# Nanobody variants against a DUF3277 family protein

An asparagine in a loop of the target, a DUF3277 family protein, marked this site: a polar residue among isoleucine, valine and phenylalanine side chains. All structures and binding effects described here were predicted by computation, and none was measured.

Target sequence: MQSMTTYDAKEVSTIIDNVVQFGFQDGDMVSFSKDNSYIEVQTDAQGQSSAAKNNDNLGTFTINLSQNSPCNKQLMALANGRKEFAISVTHSTEKAWASKAYIEKTPDGSFGKGVPTRSYTIKALDYKHEYN

Starting nanobody: DVQLVESGGGLVQAGGSLRLSCAASGFTIGDYNMYWGRQAPGKGREWVSGILKRNGEIYYADSVKGRFTISRDNAKNTLYLQMNNLKPEDTALYYCARISTKDPGTLYWGQGTQVTVSS

Structure prediction before any mutation:
């Protein structure tokens, strides 16, 4: 019988273009999802239904860094250069990764009383997600 | 084969200093991004510092910035972590790491060296 595992956010490793990411903002540090459903169901005007399989592997990662994270310089350079890179998000229980990913655009900017967040949306062409 | 061997840990009083070493073999340390991490008792691992291969750019966690200094000596194939003004919360197993080129999301870790900071 497998024992129940504990969750610790510090045990999540995010690696982008072979650089370990530091300095995440409080709250949700990173998220990942498959963009499209595996199955699309449609019903025609006569009430007949059909299903189609969706074979794309498009995915999205969201990375939330503190404005003062040292990693912002690297991610800004990847975004501005429109560079393709690999990404992995790994925890003892699951990982999500892609070998062909791009930063969609530079993050919205702000300055205020507290240290603001810099959010990067990363689009993956070959998204994979597994539990261990 | 890739090996990372940490040394220089020990017992030190708060406010003291230690210098950690990570001797690398099986690869040239200057060709890879290199990192220091730590794990406190009963806690998860956290990243402490990193140094990039390409331009030598250096990263620090906020908790150690201004107190710790990462460096490397390519001639000795060794990574260093100079730790000054140590605090009890710095007590942890310290290890160096390199990203694996064979398996995505996998890191090579050393066995670690224990640092214990007494009040």
């Amino acid at each position: 019988m497998q024992s129940m595992t504990t969750y610790d956010a510090k045990e999540v490793s995010t690696i982008i273009d072979n650089v370990v990411q530091f300095g995440f903002q409080d709250g949700d540090m990173v998220s990942f999802s498959k963009d499209n459903s595996y199955i699309e169901v449609q019903t025609d005007a006569q009430g007949q239904s059909s299903a189609a399989k969706n074979n794309d592997n498009l995915g999205t990662f969201t990375i939330n860094l503190s404005q003062n994270s040292p990693c912002n310089k690297q991610l800004m350079a990847l975004a501005n250069g429109r560079k393709e890179f690999a990404i992995s998000v790994t925890h003892s229980t699951e990982k999500a990764w892609a070998s062909k990913a791009y930063i969609e655009k530079t993050p919205d900017g702000s300055f205020g009383k507290g240290v603001p967040t810099r959010s990067y949306t990363i689009k993956a062409l070959d998204y994979k997600h597994e539990y261990n | 084969d890739v090996q990372l061997v940490e040394s220089g840990g020990g017992l030190v009083q708060a406010g003291g200093s230690l210098r950690l070493s990570c001797a690398a073999s099986g690869f040239t340390i200057g060709d890879y991004n290199m990192y220091w991490g730590r794990q406190a008792p009963g806690k998860g691992r956290e990243w402490v510092s990193g140094i990039l291969k390409r331009n030598g750019e250096i990263y620090y966690a906020d908790s150690v910035k201004g107190r710790f200094t990462i460096s490397r000596d390519n001639a000795k194939n060794t990574l260093y972590l100079q730790m000054n003004n140590l605090k009890p919360e710095d007590t942890a197993l310290y290890y160096c790491a390199r990203i694996s080129t064979k398996d995505p999301g996998t890191l090579y870790w050393g066995q670690g060296t224990q640092v214990t900071v007494s009040s």

Numbering runs sequentially along each chain and follows no antibody scheme. At the start, that asparagine, target Asn18, met the binder's Asn33 and Ile99. Binder Tyr35, Trp47, Leu52 and Tyr59 covered the target's Val19, Val20 and Phe22, while CDR3 reached its strand residues Ile15 and Trp97.

## Step 1: I99Q

With I99Q in CDR3, predicted affinity decreased sharply, and the start remained the running best. Binder Ile99 had rested against target Ile15 and Asn18, whereas the variant could not be placed reliably. A polar amide was probably a poor partner for the hydrocarbon side chain of Ile15.

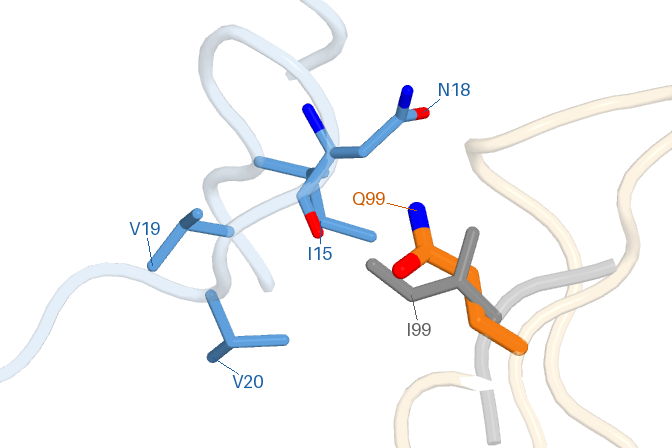
I99Q beside target Ile15, Asn18, Val19 and Val20, with the old side chain gray, the new one orange and target residues blue. Dashes in these pictures mark polar contacts in a single prediction; only those that persist from model to model count as bonds in the text.

## Step 2: G50S

G50S in CDR2 came out behind in the prediction and was dropped. Binder Gly50 had only grazed target Phe22, and the serine variant had no dependable binding geometry. There may have been little room for a side chain, but so faint a contact did not establish the cause.

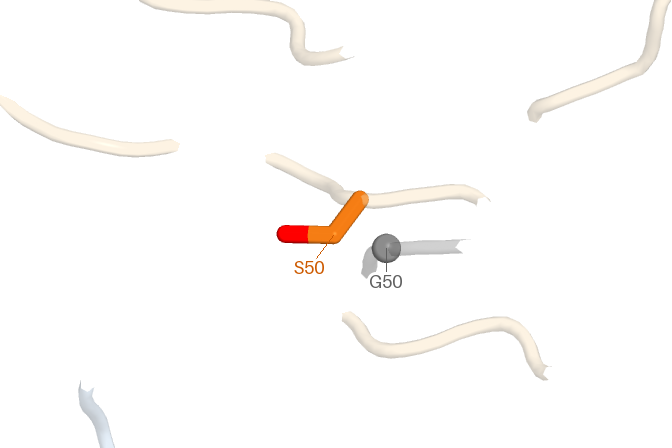
G50S, with no target residue close enough to be drawn.

## Step 3: P104F

The CDR3 mutation P104F left predicted affinity about the same, so proline stayed. Both rings lay against target Trp97, and the backbone of binder Phe104 added a hydrogen bond to target Lys95. Proline apparently already supplied enough nonpolar surface for the tryptophan.

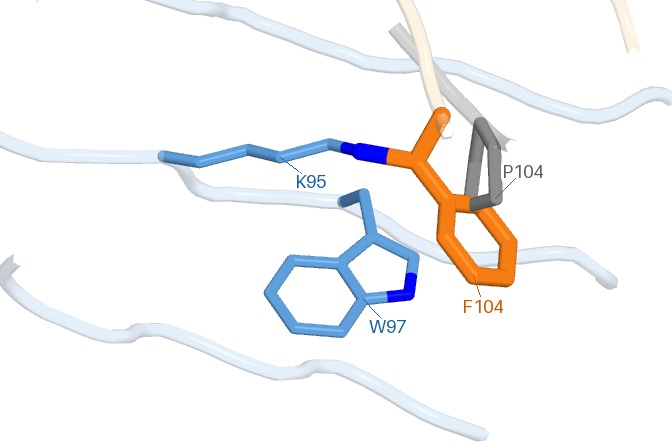
P104F with target Lys95 and Trp97.

## Step 4: Y59L

Y59L in CDR2 was predicted to boost binding and gave a new running best. Binder Tyr59 had touched target Val19, Phe22, Pro70 and Cys71; leucine kept only Phe22 and Pro70. Elsewhere, binder Ala61 now met target Phe22, and binder Asp62 hydrogen-bonded to target Asn68. The backbone hydrogen bond from binder Gly44 to target Asp8 disappeared, as did the salt bridge from binder Glu46 to target Lys10. The smaller hydrophobic side chain may have let the framework settle more favorably around Phe22.

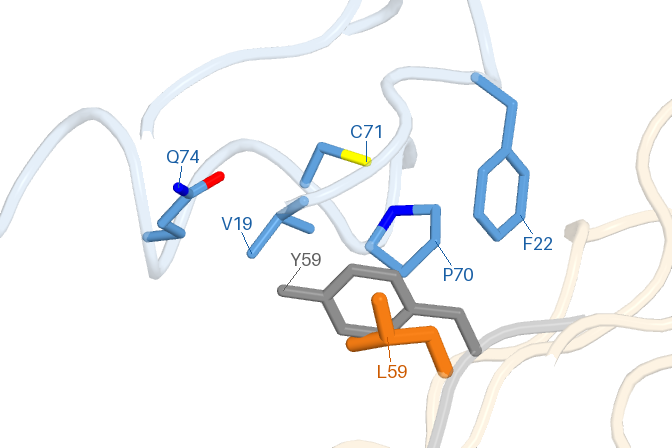
Y59L with target Val19, Phe22, Pro70, Cys71 and Gln74.

## Step 5: G105A/L107F

The CDR3 pair G105A/L107F came out far behind in the prediction, and neither mutation was kept. Binder Gly105 and Leu107 had only brushed the surface around target Ser13. In the variant, Ala105 contacted target Ile15, and Phe107 contacted target Ile15 and Val20. These closer nonpolar contacts did not explain the loss, which could not be assigned to either mutation alone.

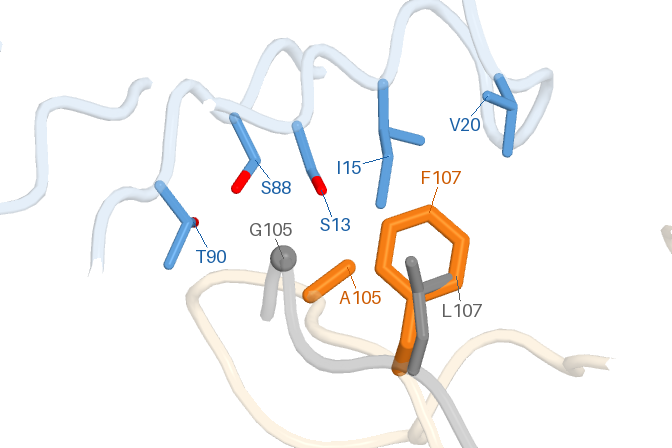
G105A/L107F with target Ser13, Ile15, Val20, Ser88 and Thr90.

## Step 6: D103N/G105Y

Predicted affinity increased with D103N/G105Y, and both CDR3 mutations joined the running best. Binder Asp103 had made no consistent contact, but Asn103 lay against target Ala86 and Trp97 and hydrogen-bonded to the backbone of Ala98. Where glycine had skimmed the surface, binder Tyr105 spread over target Ile15, Asn18, Ala86 and Ser88. It hydrogen-bonded to the Asn18 backbone, while its own backbone bonded to Ser88. The ring plausibly filled space between the target's loop and strands, although this step could not separate that effect from removing the charge at 103.

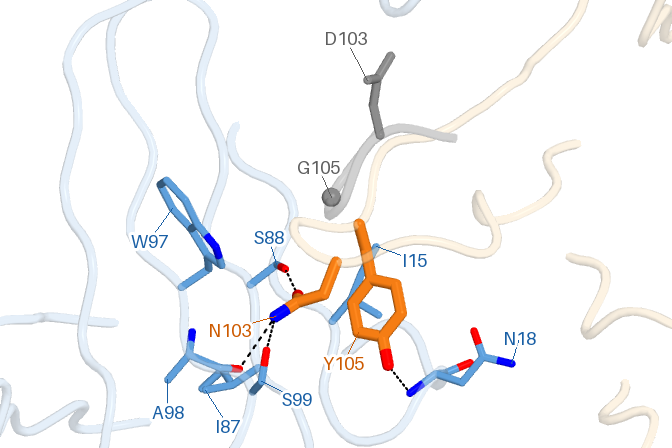
D103N/G105Y with target Ile15, Asn18, Ser88, Trp97 and Ala98.

## Step 7: L107D

L107D in CDR3 was predicted to diminish binding greatly and was set aside. Binder Leu107 had by now been leaning on target Ile15, and with aspartate no convincing complex emerged. Burying a carboxylate against isoleucine would strip away its water without offering a polar partner, a likely reason for the loss.

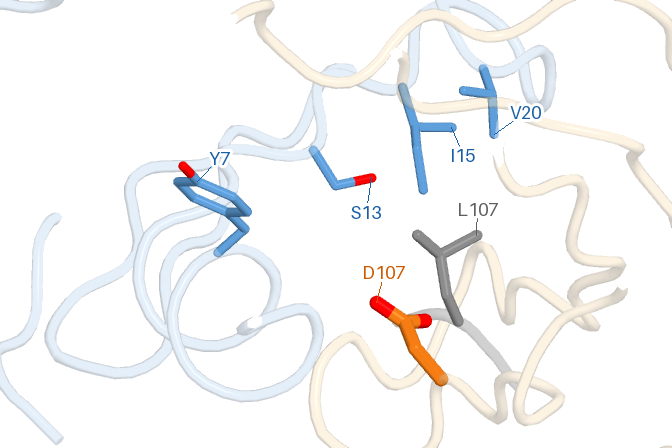
L107D with target Tyr7, Ser13, Ile15 and Val20.

## Step 8: I99V

I99V in CDR3 came out ahead in the prediction and was carried forward. Valine, one carbon smaller, preserved isoleucine's contacts with target Ile15 and Asn18. The gains lay nearby: binder Asn33 and the backbone of binder Ser100 formed new hydrogen bonds to target Asn18, and binder Tyr105 reached target Asp17. Trimming the side chain probably let the target loop approach more closely while keeping the nonpolar character that glutamine lacked.

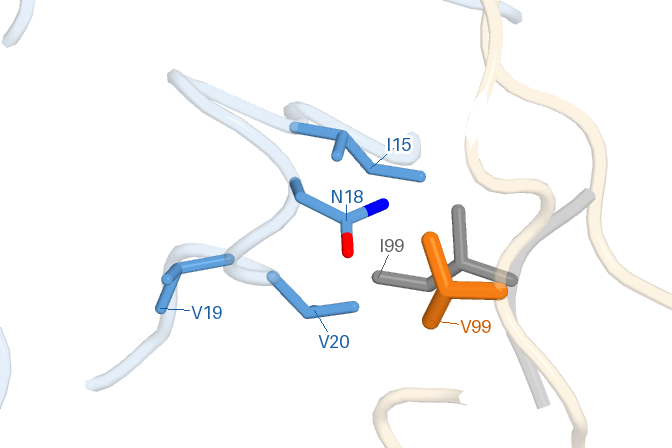
I99V with target Ile15, Asn18, Val19 and Val20.

## Step 9: Y35R

In CDR1, Y35R brought a large decrease in predicted affinity, so tyrosine stayed. Binder Tyr35 had pressed against target Val20 and hydrogen-bonded to its backbone. The arginine variant's placement was uncertain, and a flexible, charged side chain presumably could not stand in for a flat ring with a well-positioned hydroxyl.

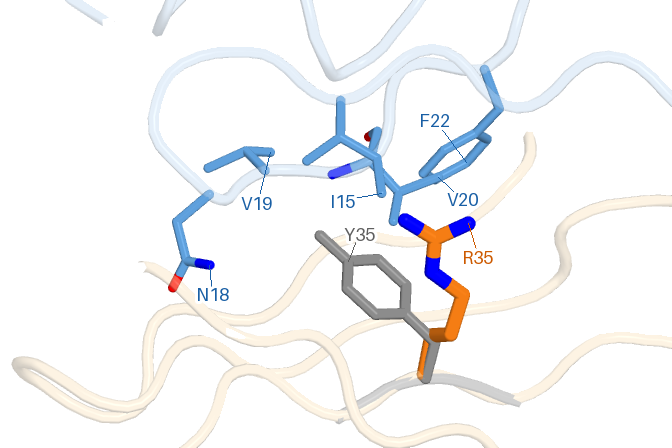
Y35R laid onto the earlier design's pose, with target Ile15, Asn18, Val19, Val20 and Phe22.

## Step 10: N103S

N103S in CDR3 finished about level in the prediction and was not adopted. Binder Asn103 had touched target Ala86 and hydrogen-bonded to Ser88, Ser99 and the Ala98 backbone, a patch that serine scarcely reached. Those bonds seemed to bring little net benefit, perhaps because water could satisfy the same groups. By inference, the tyrosine or the loss of aspartate had mattered more in step 6.

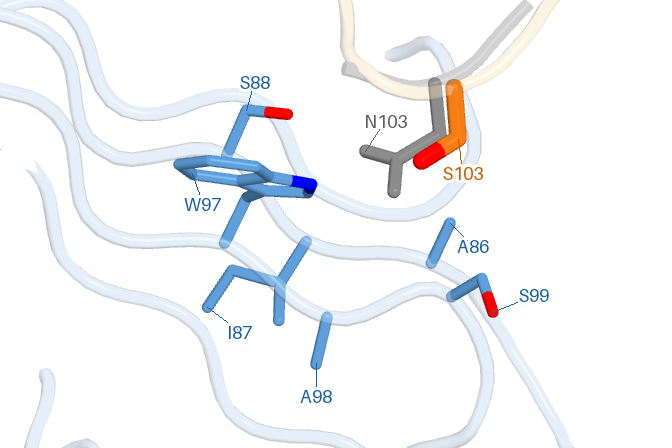
N103S with target Ala86, Ser88, Trp97, Ala98 and Ser99.

## Step 11: Y105V

Y105V in CDR3 was predicted to diminish binding severely, leaving the running best unchanged. Valine retained the contact with target Ile15 and the backbone hydrogen bond to Ser88, but lost tyrosine's reach to Asp17, Asn18 and Ala86. Binder Asn33 and Ser100 also lost hydrogen bonds to target Asn18, and binder Val99 parted from target Ile15. The large ring thus appeared to support its neighbors' contacts as well as its own.

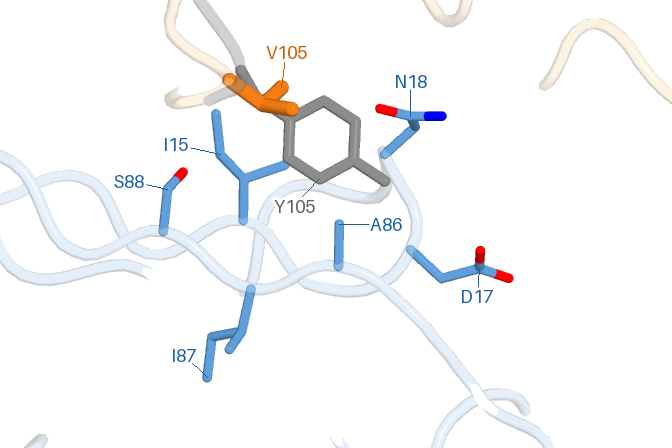
Y105V with target Ile15, Asp17, Asn18, Ala86 and Ser88.

## Step 12: Y105W

With Y105W, predicted affinity held roughly steady, and tyrosine was retained. Tryptophan still covered target Ile15, Asp17, Asn18 and Ala86, added Ile87, and kept the backbone bond to Ser88. Tyrosine's hydrogen bond to target Asn18 was gone, along with those from binder Ser100 to Asn18 and from binder Asn103 to target Ser88 and Ser99. Broad aromatic coverage seemed to matter more than these polar details.

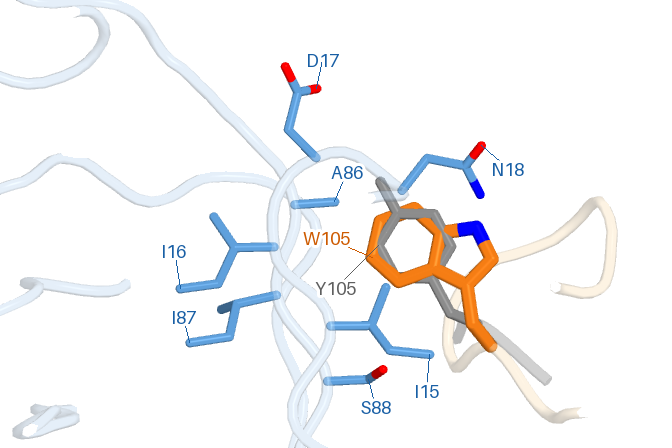
Y105W with target Ile15, Asp17, Asn18, Ala86, Ile87 and Ser88.

## Step 13: L107I

L107I in CDR3 made no appreciable difference to predicted binding, and leucine stayed. Either isomer sat against target Ile15. Taken with the aspartate result, this suggested that aliphatic character counted for more here than the position of the branch.

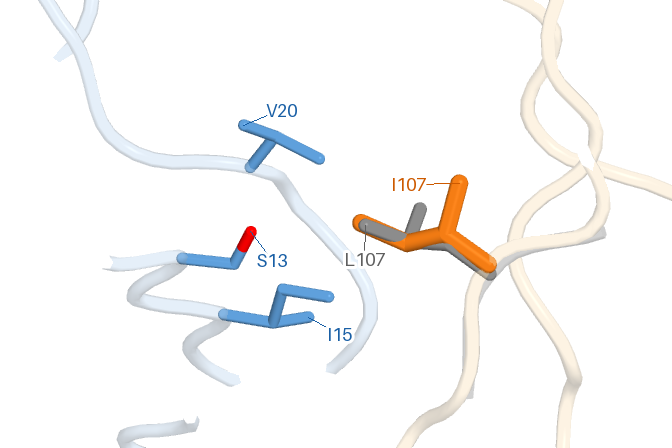
L107I with target Ser13, Ile15 and Val20.

## Step 14: N33Q/P104Y

N33Q/P104Y, spanning CDR1 and CDR3, came out far behind in the prediction and was discarded. Binder Asn33 had hydrogen-bonded to both the backbone and side chain of target Asn18, and binder Pro104 had rested on target Trp97. The variant yielded no trustworthy arrangement. Since phenylalanine had been tolerated at 104 in an earlier design, glutamine's extra length was a reasonable suspect, but neither mutation was tested alone.

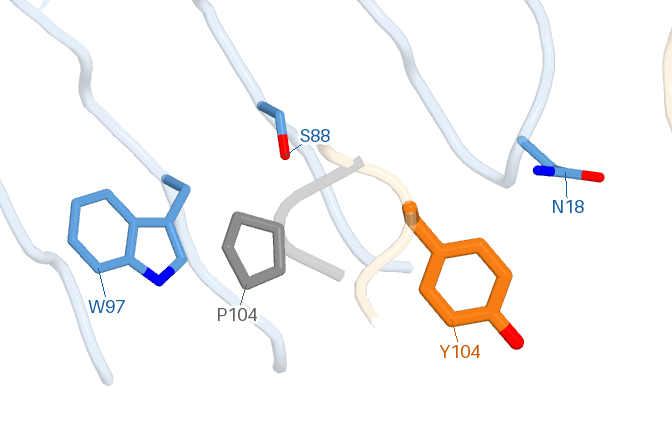
P104Y laid onto the earlier design's pose, with target Asn18, Ser88 and Trp97.

## Step 15: Y105F

Predicted affinity was essentially unchanged by Y105F in CDR3, and the running best stood. Phenylalanine kept the contacts with target Ile15, Asp17, Asn18 and Ala86 and the backbone bond to Ser88, but had no hydroxyl to offer Asn18. Hydrogen bonds from the binder's Arg45 backbone to target Glu11 and from binder Asn103 to target Ser88 also lapsed. The ring itself appeared to provide most of tyrosine's benefit.

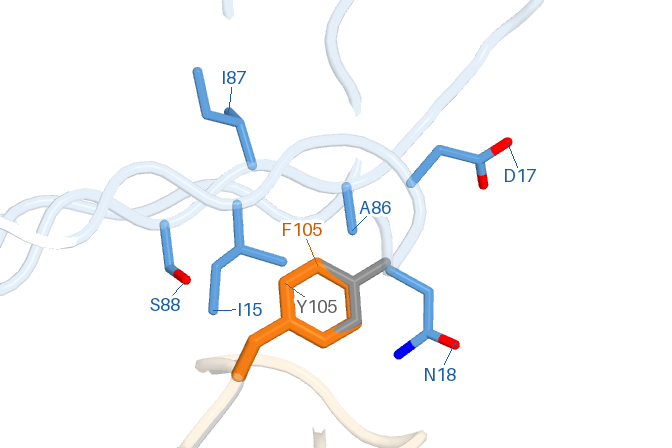
Y105F with target Ile15, Asp17, Asn18, Ala86 and Ser88.

## The overall best design

The best of the series carried Y59L/I99V/D103N/G105Y. It came out far ahead of the start in the prediction, with a confidently modelled interface.

Final sequence: DVQLVESGGGLVQAGGSLRLSCAASGFTIGDYNMYWGRQAPGKGREWVSGILKRNGEILYADSVKGRFTISRDNAKNTLYLQMNNLKPEDTALYYCARVSTKNPYTLYWGQGTQVTVSS

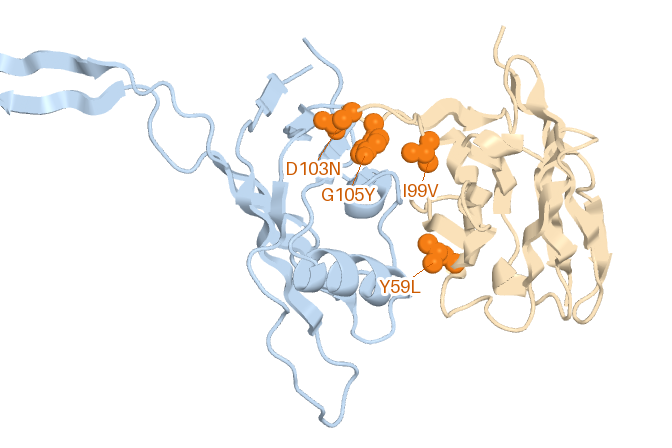
The whole final complex, with the target pale blue, the binder pale orange and side chains that differ from the start as orange spheres.

## What this target wants from a binder

The predictions favored nonpolar cover over target Ile15, combined with hydrogen bonds to target Asn18 from binder Asn33 and the Ser100 backbone. On the binder, that meant an aromatic ring at 105, where tyrosine, phenylalanine and tryptophan were comparable, a compact valine at 99, and leucine or isoleucine at 107.

Along target Val19, Val20 and Phe22, they favored keeping binder Tyr35 and Gly50 and placing leucine at 59. Binder Trp47 and Leu52 also lined this stretch but were never varied. The edge near target Trp97 was more permissive, accepting asparagine or serine at binder position 103 and proline or phenylalanine at 104.

The predictions argued against glutamine at binder position 99, aspartate at 107 and arginine at 35, all of which put polar or charged groups where nonpolar contacts had been. They also disfavored serine at 50, shrinking the ring at 105 to valine, and the combinations G105A/L107F and N33Q/P104Y.